A small helical binder must find a way to hold a surface that mixes nonpolar side chains, charged groups and exposed loop backbone. Here that surface belongs to outer membrane protein OmpA from Flavobacteriia, and the binder has 66 residues, mostly in two helices. All structures and binding outcomes described here are computed, not measured.

Target sequence: MSLNFKILSIAFASSLFIVSCKCDKGTTYNNPIPVESDNDSMDVETETEISKIDVDGNYIYEIGNLFDLSLPNGTKLNVGENSSENKFFKQLGDSTFSVSSDKTQGWITLDRVYFASGKSDLTGSSDEQIKNIVKILKAFPTATIKVGGYTDNTGGSDVNMKVSGERAKTVADQIIAEGIEASRLESEGYGAQHFVCPANDTKECQAQNRRVDIRITKK

Starting binder: DARLQLFDRLQGQFVQAFAQERRAFKQFMRQNRSRRARRQARQQFRQWKEQMHREYAQMRAQFFPQ

Folding the sequences together gives this model.
Amino acid sequence: MSLNFKILSIAFASSLFIVSCKCDKGTTYNNPIPVESDNDSMDVETETEISKIDVDGNYIYEIGNLFDLSLPNGTKLNVGENSSENKFFKQLGDSTFSVSSDKTQGWITLDRVYFASGKSDLTGSSDEQIKNIVKILKAFPTATIKVGGYTDNTGGSDVNMKVSGERAKTVADQIIAEGIEASRLESEGYGAQHFVCPANDTKECQAQNRRVDIRITKK
Amino acid sequence: DARLQLFDRLQGQFVQAFAQERRAFKQFMRQNRSRRARRQARQQFRQWKEQMHREYAQMRAQFFPQ
């Protein structure tokens, strides 16, 4: 058996390197690791791989311990330490954070905004996180954001661009309906691009890629 | 945008690698009935996936830092 991993260095500074994942068909499962005992009675699979997909097919993000987040206007939220709300609040409140001219930077995935496959309607408890985002935007009245929509790779390119745009617009429109000025919101669909999870033939990755991200465009 | 086009090509290589490895794993599991061999194959596939996810995250962070 030969380990033929070709790991390419990622680009430094302004240079880009070609990353090549050499995964041949010769990953062999027919060469078992030598073991000294065949009397292993652990035939029950106690697989510790916990499904990160809920019963509705949504990805379960780990958001940390809940705490009370106090906004500058006196509003309190109960959110996770690693939640999208806390990340968004920290970016707005951190005087050292500045909006980058590089439009690939500063995106935050909304970790509790859900869509059914191929749909742009919000499902589940998505309303709660959107209302929290609205409360944060009210506490930072000069801030503007862009909403970016994405799909998994289960449709054609034209369909994915349309659905992702509708997802982004649905979220932005709900934020506006909750009392945020329309001039503070942009929305755009990116289709099946910028995957967060590359195993797109699995439900876990598809659920992660079916998402909406937000980015601060002005503080 | 040449930078995003490069990312799309690299992303495609990872997506294809996952799909190919999963097919090979599924074929092995259909053809092998040994509990020990199946358990070892699951461990190898899990370890391979974990490594590939780390490599993808490192590559993605070069284009989309968070």

Each variant is built on the best design so far, called the reference, and compared with it. The starting binder is the first reference.

## Variant 1: E21S/Y56R/R60E

Binder Glu21, in helix 1, hydrogen-bonds to target Thr27. In helix 2, Tyr56 and Arg60 hydrogen-bond to the target loop's backbone around Phe195 and lie against its side chains. Once E21S/Y56R/R60E is introduced, the predicted interaction weakens greatly, and no reliable complex emerges. Losing a ring and reversing a charge at this loop are plausible causes, though no substitution is isolated.

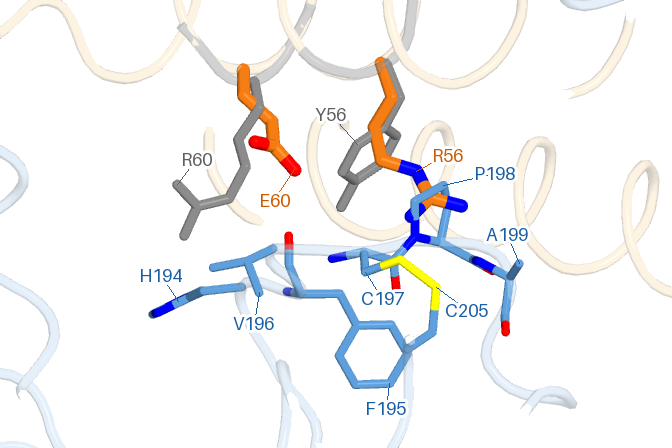
R60E and Y56R are overlaid on the reference complex near target Phe195 and Pro198, with old side chains gray, new ones orange and target residues blue. Dashes in these pictures mark polar contacts in a single prediction; the text follows the consensus of the predictions, so the two can differ.

## Variant 2: Y56S/Q62E/F63I

In binder helix 2, Tyr56 rests on target Phe195 and Pro198, Gln62 has no regular partner, and Phe63 meets target Leu16 while its backbone bonds to Thr104. Grafting Y56S/Q62E/F63I onto the reference greatly loosens its predicted grip. The binder cannot be placed with confidence, perhaps because smaller side chains cannot cover the surface that two rings did.

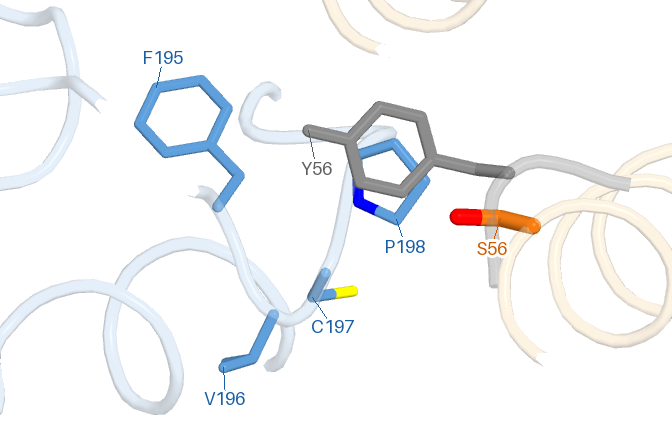
Y56S is shown with target Phe195, Val196 and Pro198.

## Variant 3: V15A/F45L/R60L

Binder Val15, in helix 1, touches target Phe195 and Pro198. In helix 2, Phe45 meets target Tyr29, and Arg60 bonds to the backbone of target His194 and Phe195. The predicted outcome of V15A/F45L/R60L is a large loss of binding. No dependable arrangement is found. Leucine lacks arginine's hydrogen-bond donors, and the other substitutions shrink nonpolar side chains, so any of them could contribute.

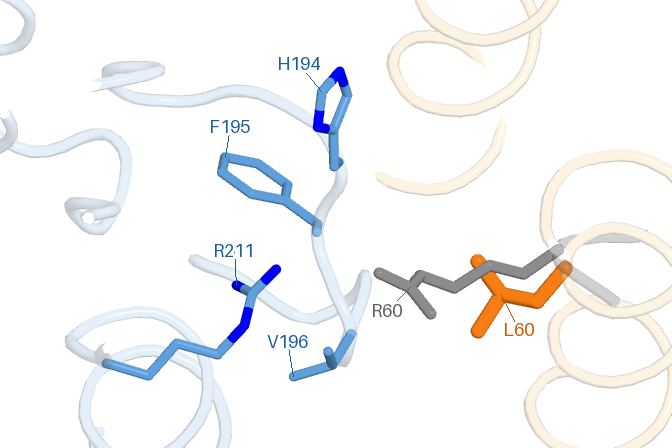
R60L is overlaid on the reference complex beside target His194, Phe195 and Arg211.

## Variant 4: R46E

Binder Arg46, in helix 2, only grazes target Glu49. Relative to the reference, R46E does not appreciably alter the predicted association and is not kept. The glutamate finds no lasting partner, while the binder shifts and its Arg42 gains a salt bridge to target Asp43. Position 46 appears too peripheral for its charge to matter much.

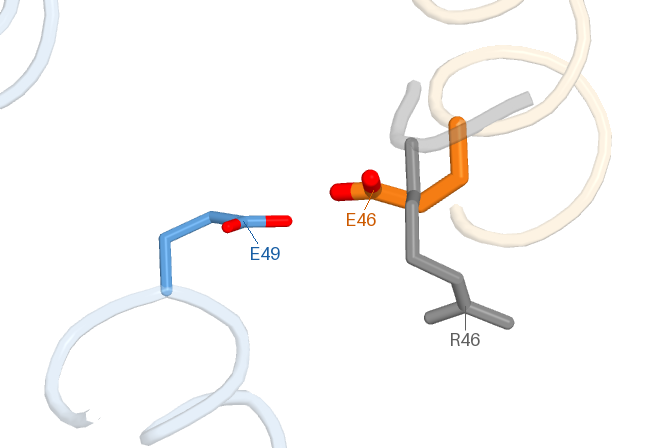
R46E is shown with target Glu49.

## Variant 5: F28I

Binder Phe28, in helix 1, lies against target Tyr29. Once F28I is introduced, the predicted interaction persists essentially unaltered, and the reference stands. Isoleucine makes no consistent contact, but the binder resettles and its Gln62 reaches target Leu3. The ring's contact may be worth little, or the new one may compensate.

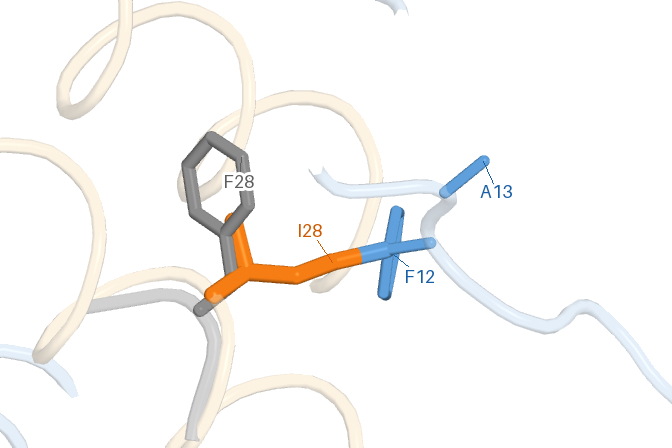
F28I is shown near target Phe12 and Ala13, with the old binder overlaid on the new complex.

## Variant 6: Q44E/R46N/Y56F

In binder helix 2, Gln44 touches target Tyr29, Arg46 brushes target Glu49, and Tyr56 covers target Phe195 and Pro198 while bonding to the former's backbone. Grafting Q44E/R46N/Y56F onto the reference greatly improves its predicted grip, making this the new reference.

In the shifted complex, binder Phe56 gives up the hydrogen bond but adds contact with target Val196. Binder Glu44 hydrogen-bonds to target Thr28, and binder Asn46 has no steady partner. The binder's Gln11 and Glu21 also gain bonds to target Ala192 and Asn30, respectively. A ring without a hydroxyl may seat better on this nonpolar patch, but the new polar contacts could matter as much.

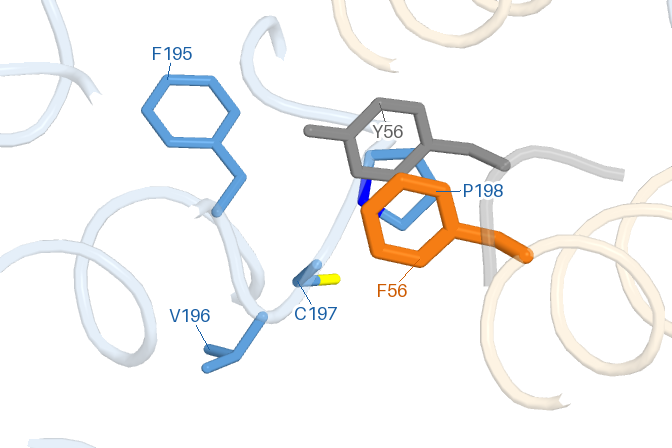
Y56F is shown with target Phe195, Val196 and Pro198.

## Variant 7: L4I

Binder Leu4, early in helix 1, rests on target Thr104. The predicted outcome of L4I is no real change in binding, so leucine stays. Isoleucine retains that contact and also reaches target His194, suggesting that either isomer supplies enough nonpolar surface here.

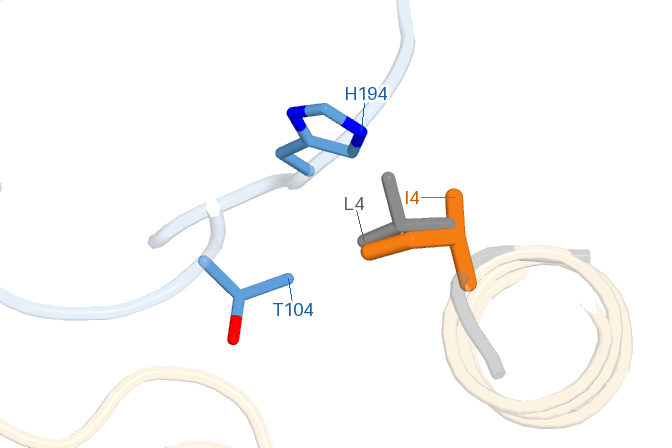
L4I is shown with target Thr104 and His194.

## Variant 8: D8Q/E21R/H53Y

In binder helix 1, Asp8 skims target Gln193 and His194, and Glu21 hydrogen-bonds to target Tyr29 and Asn30. In helix 2, His53 touches target Pro198. Relative to the reference, D8Q/E21R/H53Y leaves the predicted association about the same and is set aside.

Binder Gln8 now lies against target Gln193, and binder Tyr53 extends to target Ala199, but the arginine loses the glutamate's hydrogen bonds. As the complex shifts, binder Pro65 gains a backbone bond to target Gly106, while a salt bridge to target Asp43 disappears. Gains and losses may cancel.

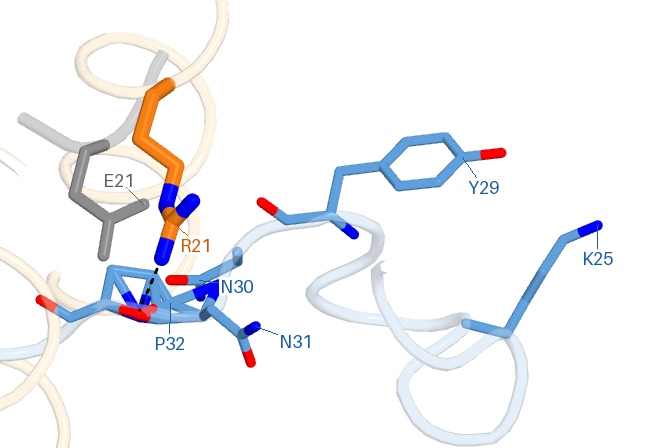
E21R is shown with target Tyr29 and Asn30.

## Variant 9: F45Y/F63Y/F64D

Binder Phe45 meets target Tyr29, and binder Phe63 bonds through its backbone to target Thr104. In the binder's terminal loop, Phe64 lies against target Thr104 and His194. Once F45Y/F63Y/F64D is introduced, the predicted interaction weakens sharply, leaving no trustworthy model of the complex. Replacing an interface ring with a carboxylate, which is costly to strip of water, is a plausible cause, although the added hydroxyls may contribute.

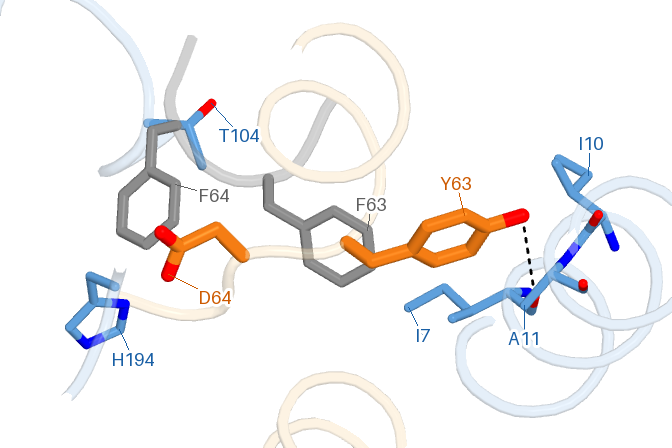
F63Y and F64D are shown with target Ile7, Ile10, Thr104 and His194.

## Variant 10: L6I/F56Y/F64D

Binder Leu6, in helix 1, has no regular partner in the reference. Binder Phe56 covers target Phe195, Val196 and Pro198, and binder Phe64 spans target Thr104 and His194. Grafting L6I/F56Y/F64D onto the reference greatly loosens its predicted grip.

Binder Ile6 remains unengaged. The restored tyrosine regains its backbone bond but loses target Val196, and the aspartate hydrogen-bonds to target His194 but loses Thr104. These bonds seem poor replacements for nonpolar contact, consistent with variants 6 and 9, though the effects cannot be separated.

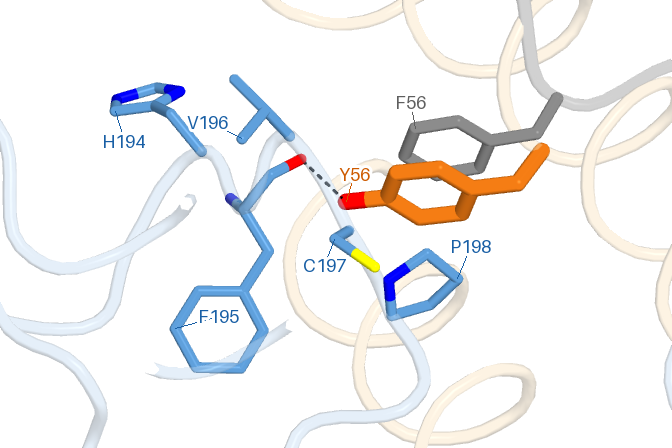
F56Y is shown with target Phe195, Val196 and Pro198.

## Variant 11: F18Y

Binder Phe18, in helix 1, sits on target Pro198 and Ala199. The predicted outcome of F18Y is a large loss of binding. Tyrosine keeps target Ala199 and hydrogen-bonds to Asp201, but leaves Pro198 as the binder shifts. Only a hydroxyl has been added, and satisfying it probably draws the ring off its nonpolar seat. An extra hydrogen bond need not be a net gain.

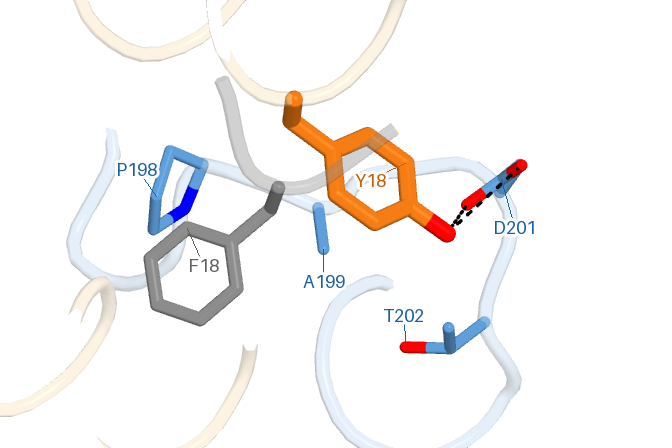
F18Y is shown with target Pro198, Ala199 and Asp201.

## Variant 12: A19R/E21F/F45T

Binder Ala19, in helix 1, just reaches target Asp201. Binder Glu21 bonds to target Tyr29 and Asn30, and binder Phe45 leans on the same tyrosine. Relative to the reference, A19R/E21F/F45T weakens the predicted association.

The arginine still only grazes target Asp201, while the new phenylalanine meets target Phe17 and the threonine scarcely does. Binder Phe25 and Phe28 also leave target Tyr29. The rearranged contacts apparently do not repay those lost.

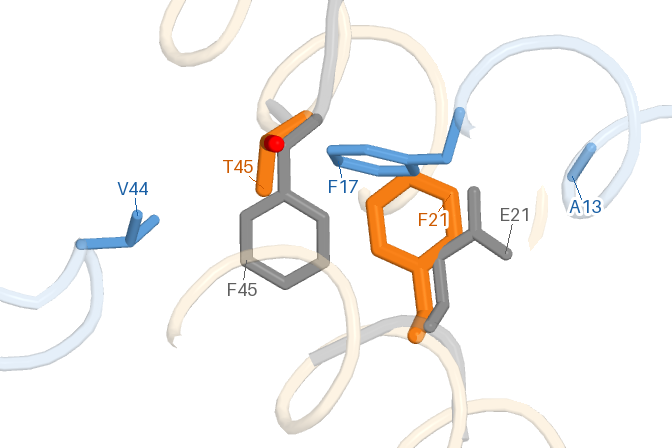
E21F and F45T are shown near target Ala13 and Phe17, with the old binder overlaid on the new complex.

## Variant 13: D8Q

Binder Asp8 lightly touches target Gln193 and His194. Once D8Q is introduced alone, the predicted interaction strengthens, and this becomes the reference. Glutamine touches the same residues just as lightly, so local contacts do not explain the gain. Removing a charge at the interface edge may help, as may the new backbone bond between binder Pro65 and target Gly106. In variant 8, the accompanying substitutions presumably masked the benefit.

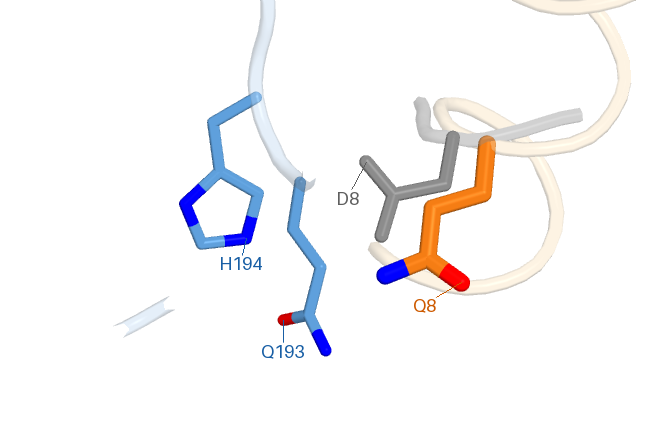
D8Q is shown with target Gln193 and His194.

## Variant 14: A19P/E21A/Q62R

Binder Ala19 brushes target Asp201, binder Glu21 bonds to target Tyr29 and Asn30, and binder Gln62 skims target Ile7 and Ile10. Grafting A19P/E21A/Q62R onto the reference improves its predicted grip, and all three substitutions are carried forward.

The proline rests against target Asp201, while the alanine just reaches target Phe17 and the arginine grazes target Ser2 and Leu3. The binder shifts, its Phe56 gaining target Cys197 as its Phe25 and Phe28 leave target Tyr29. Proline usually disrupts a helix, but here it might allow a useful bend, although its effect is not isolated. Since variant 12 also loses the Tyr29 contacts, that loss alone does not decide the outcome.

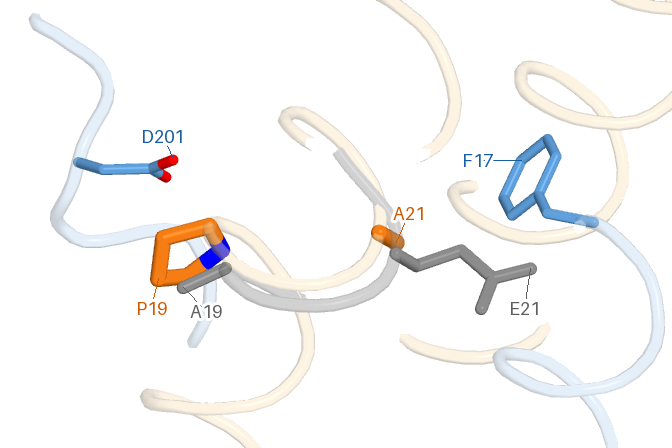
E21A and A19P are shown near target Phe17 and Asp201, with the old binder overlaid on the new complex.

## Variant 15: F14K/R35K/R42D

Binder Phe14, in helix 1, contacts target Ile10. In helix 2, Arg35 grazes target Met42 and Arg42 lies against target Asp43. The predicted outcome of F14K/R35K/R42D is no real change in binding, and the reference stands. Of the new residues, only binder Lys14 retains even a faint contact, with target Pro198. Binder Arg22 and Phe45 move onto target Glu47, which may compensate.

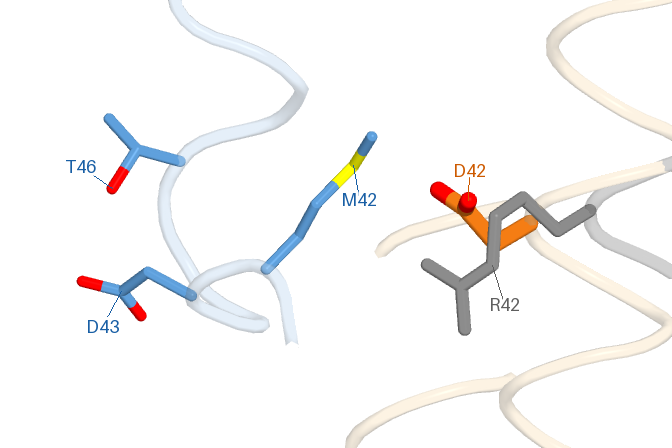
R42D is shown with target Met42, Asp43 and Thr46.

## Variant 16: F56L/R60H/F63W

Binder Phe56 covers target Phe195 through Pro198, and binder Arg60 bonds to the backbone of target His194 and Phe195. Binder Phe63 touches target Leu3 and bonds through its backbone to Thr104. Relative to the reference, F56L/R60H/F63W greatly weakens the predicted association, and no convincing bound arrangement remains. Leucine may cover too little, histidine may fall short of the backbone, or tryptophan may crowd its site.

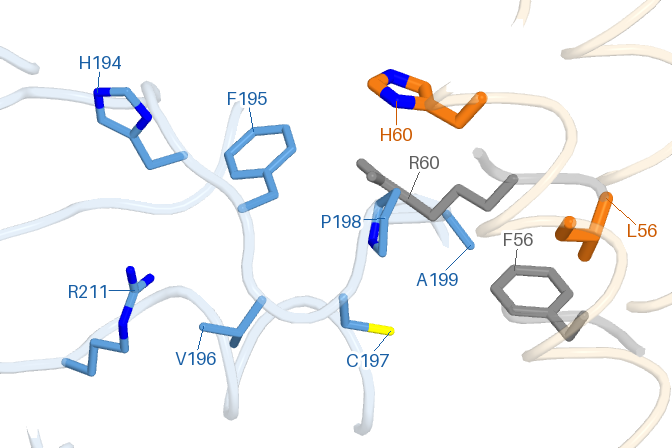
R60H and F56L are shown with target His194, Phe195, Pro198 and Arg211.

## The resulting design

The best design is variant 14, predicted to bind far better than the starting binder. It carries D8Q/A19P/E21A/Q44E/R46N/Y56F/Q62R.

Final sequence: DARLQLFQRLQGQFVQAFPQARRAFKQFMRQNRSRRARRQARQEFNQWKEQMHREFAQMRARFFPQ

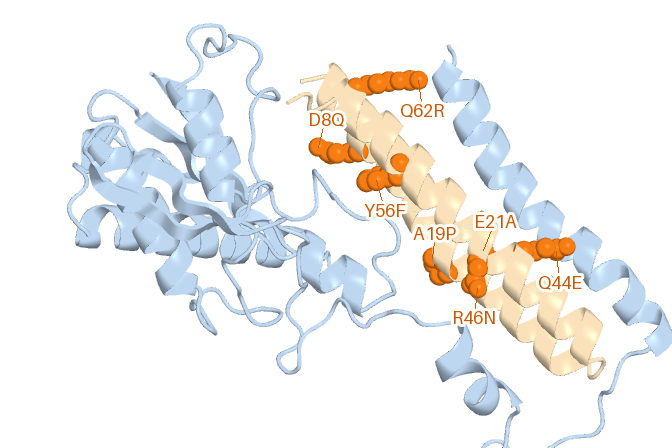
The final complex is shown with the target pale blue, the binder pale orange and side chains that differ from the start as orange spheres.

The predictions favor a binder that covers the target loop from Ala192 to Asp201 with nonpolar side chains and hydrogen-bonds to its backbone. Binder Phe7, Val15, Phe18 and Phe56 provide much of the cover, and Gln11 and Arg60 the bonds. Beside this loop, binder Arg3 pairs with target Asp102, and binder Phe64 spans target Thr104 and His194. Binder Phe25 and Phe45 add contact with target Phe17.

Single substitutions give the clearest preferences: phenylalanine over tyrosine at binder position 18, and glutamine over aspartate at 8. Combined substitutions suggest keeping phenylalanine at 56, 63 and 64, and arginine at 60 despite nearby target Arg211. Positions 4, 28 and 46 tolerate the replacements tried, while A19P/E21A/Q62R is supported only as a set. Above all, the predictions discourage shortening the side chains that hold the loop, or giving up a well-seated phenyl ring for a hydroxyl or a charge, even when a new hydrogen bond results.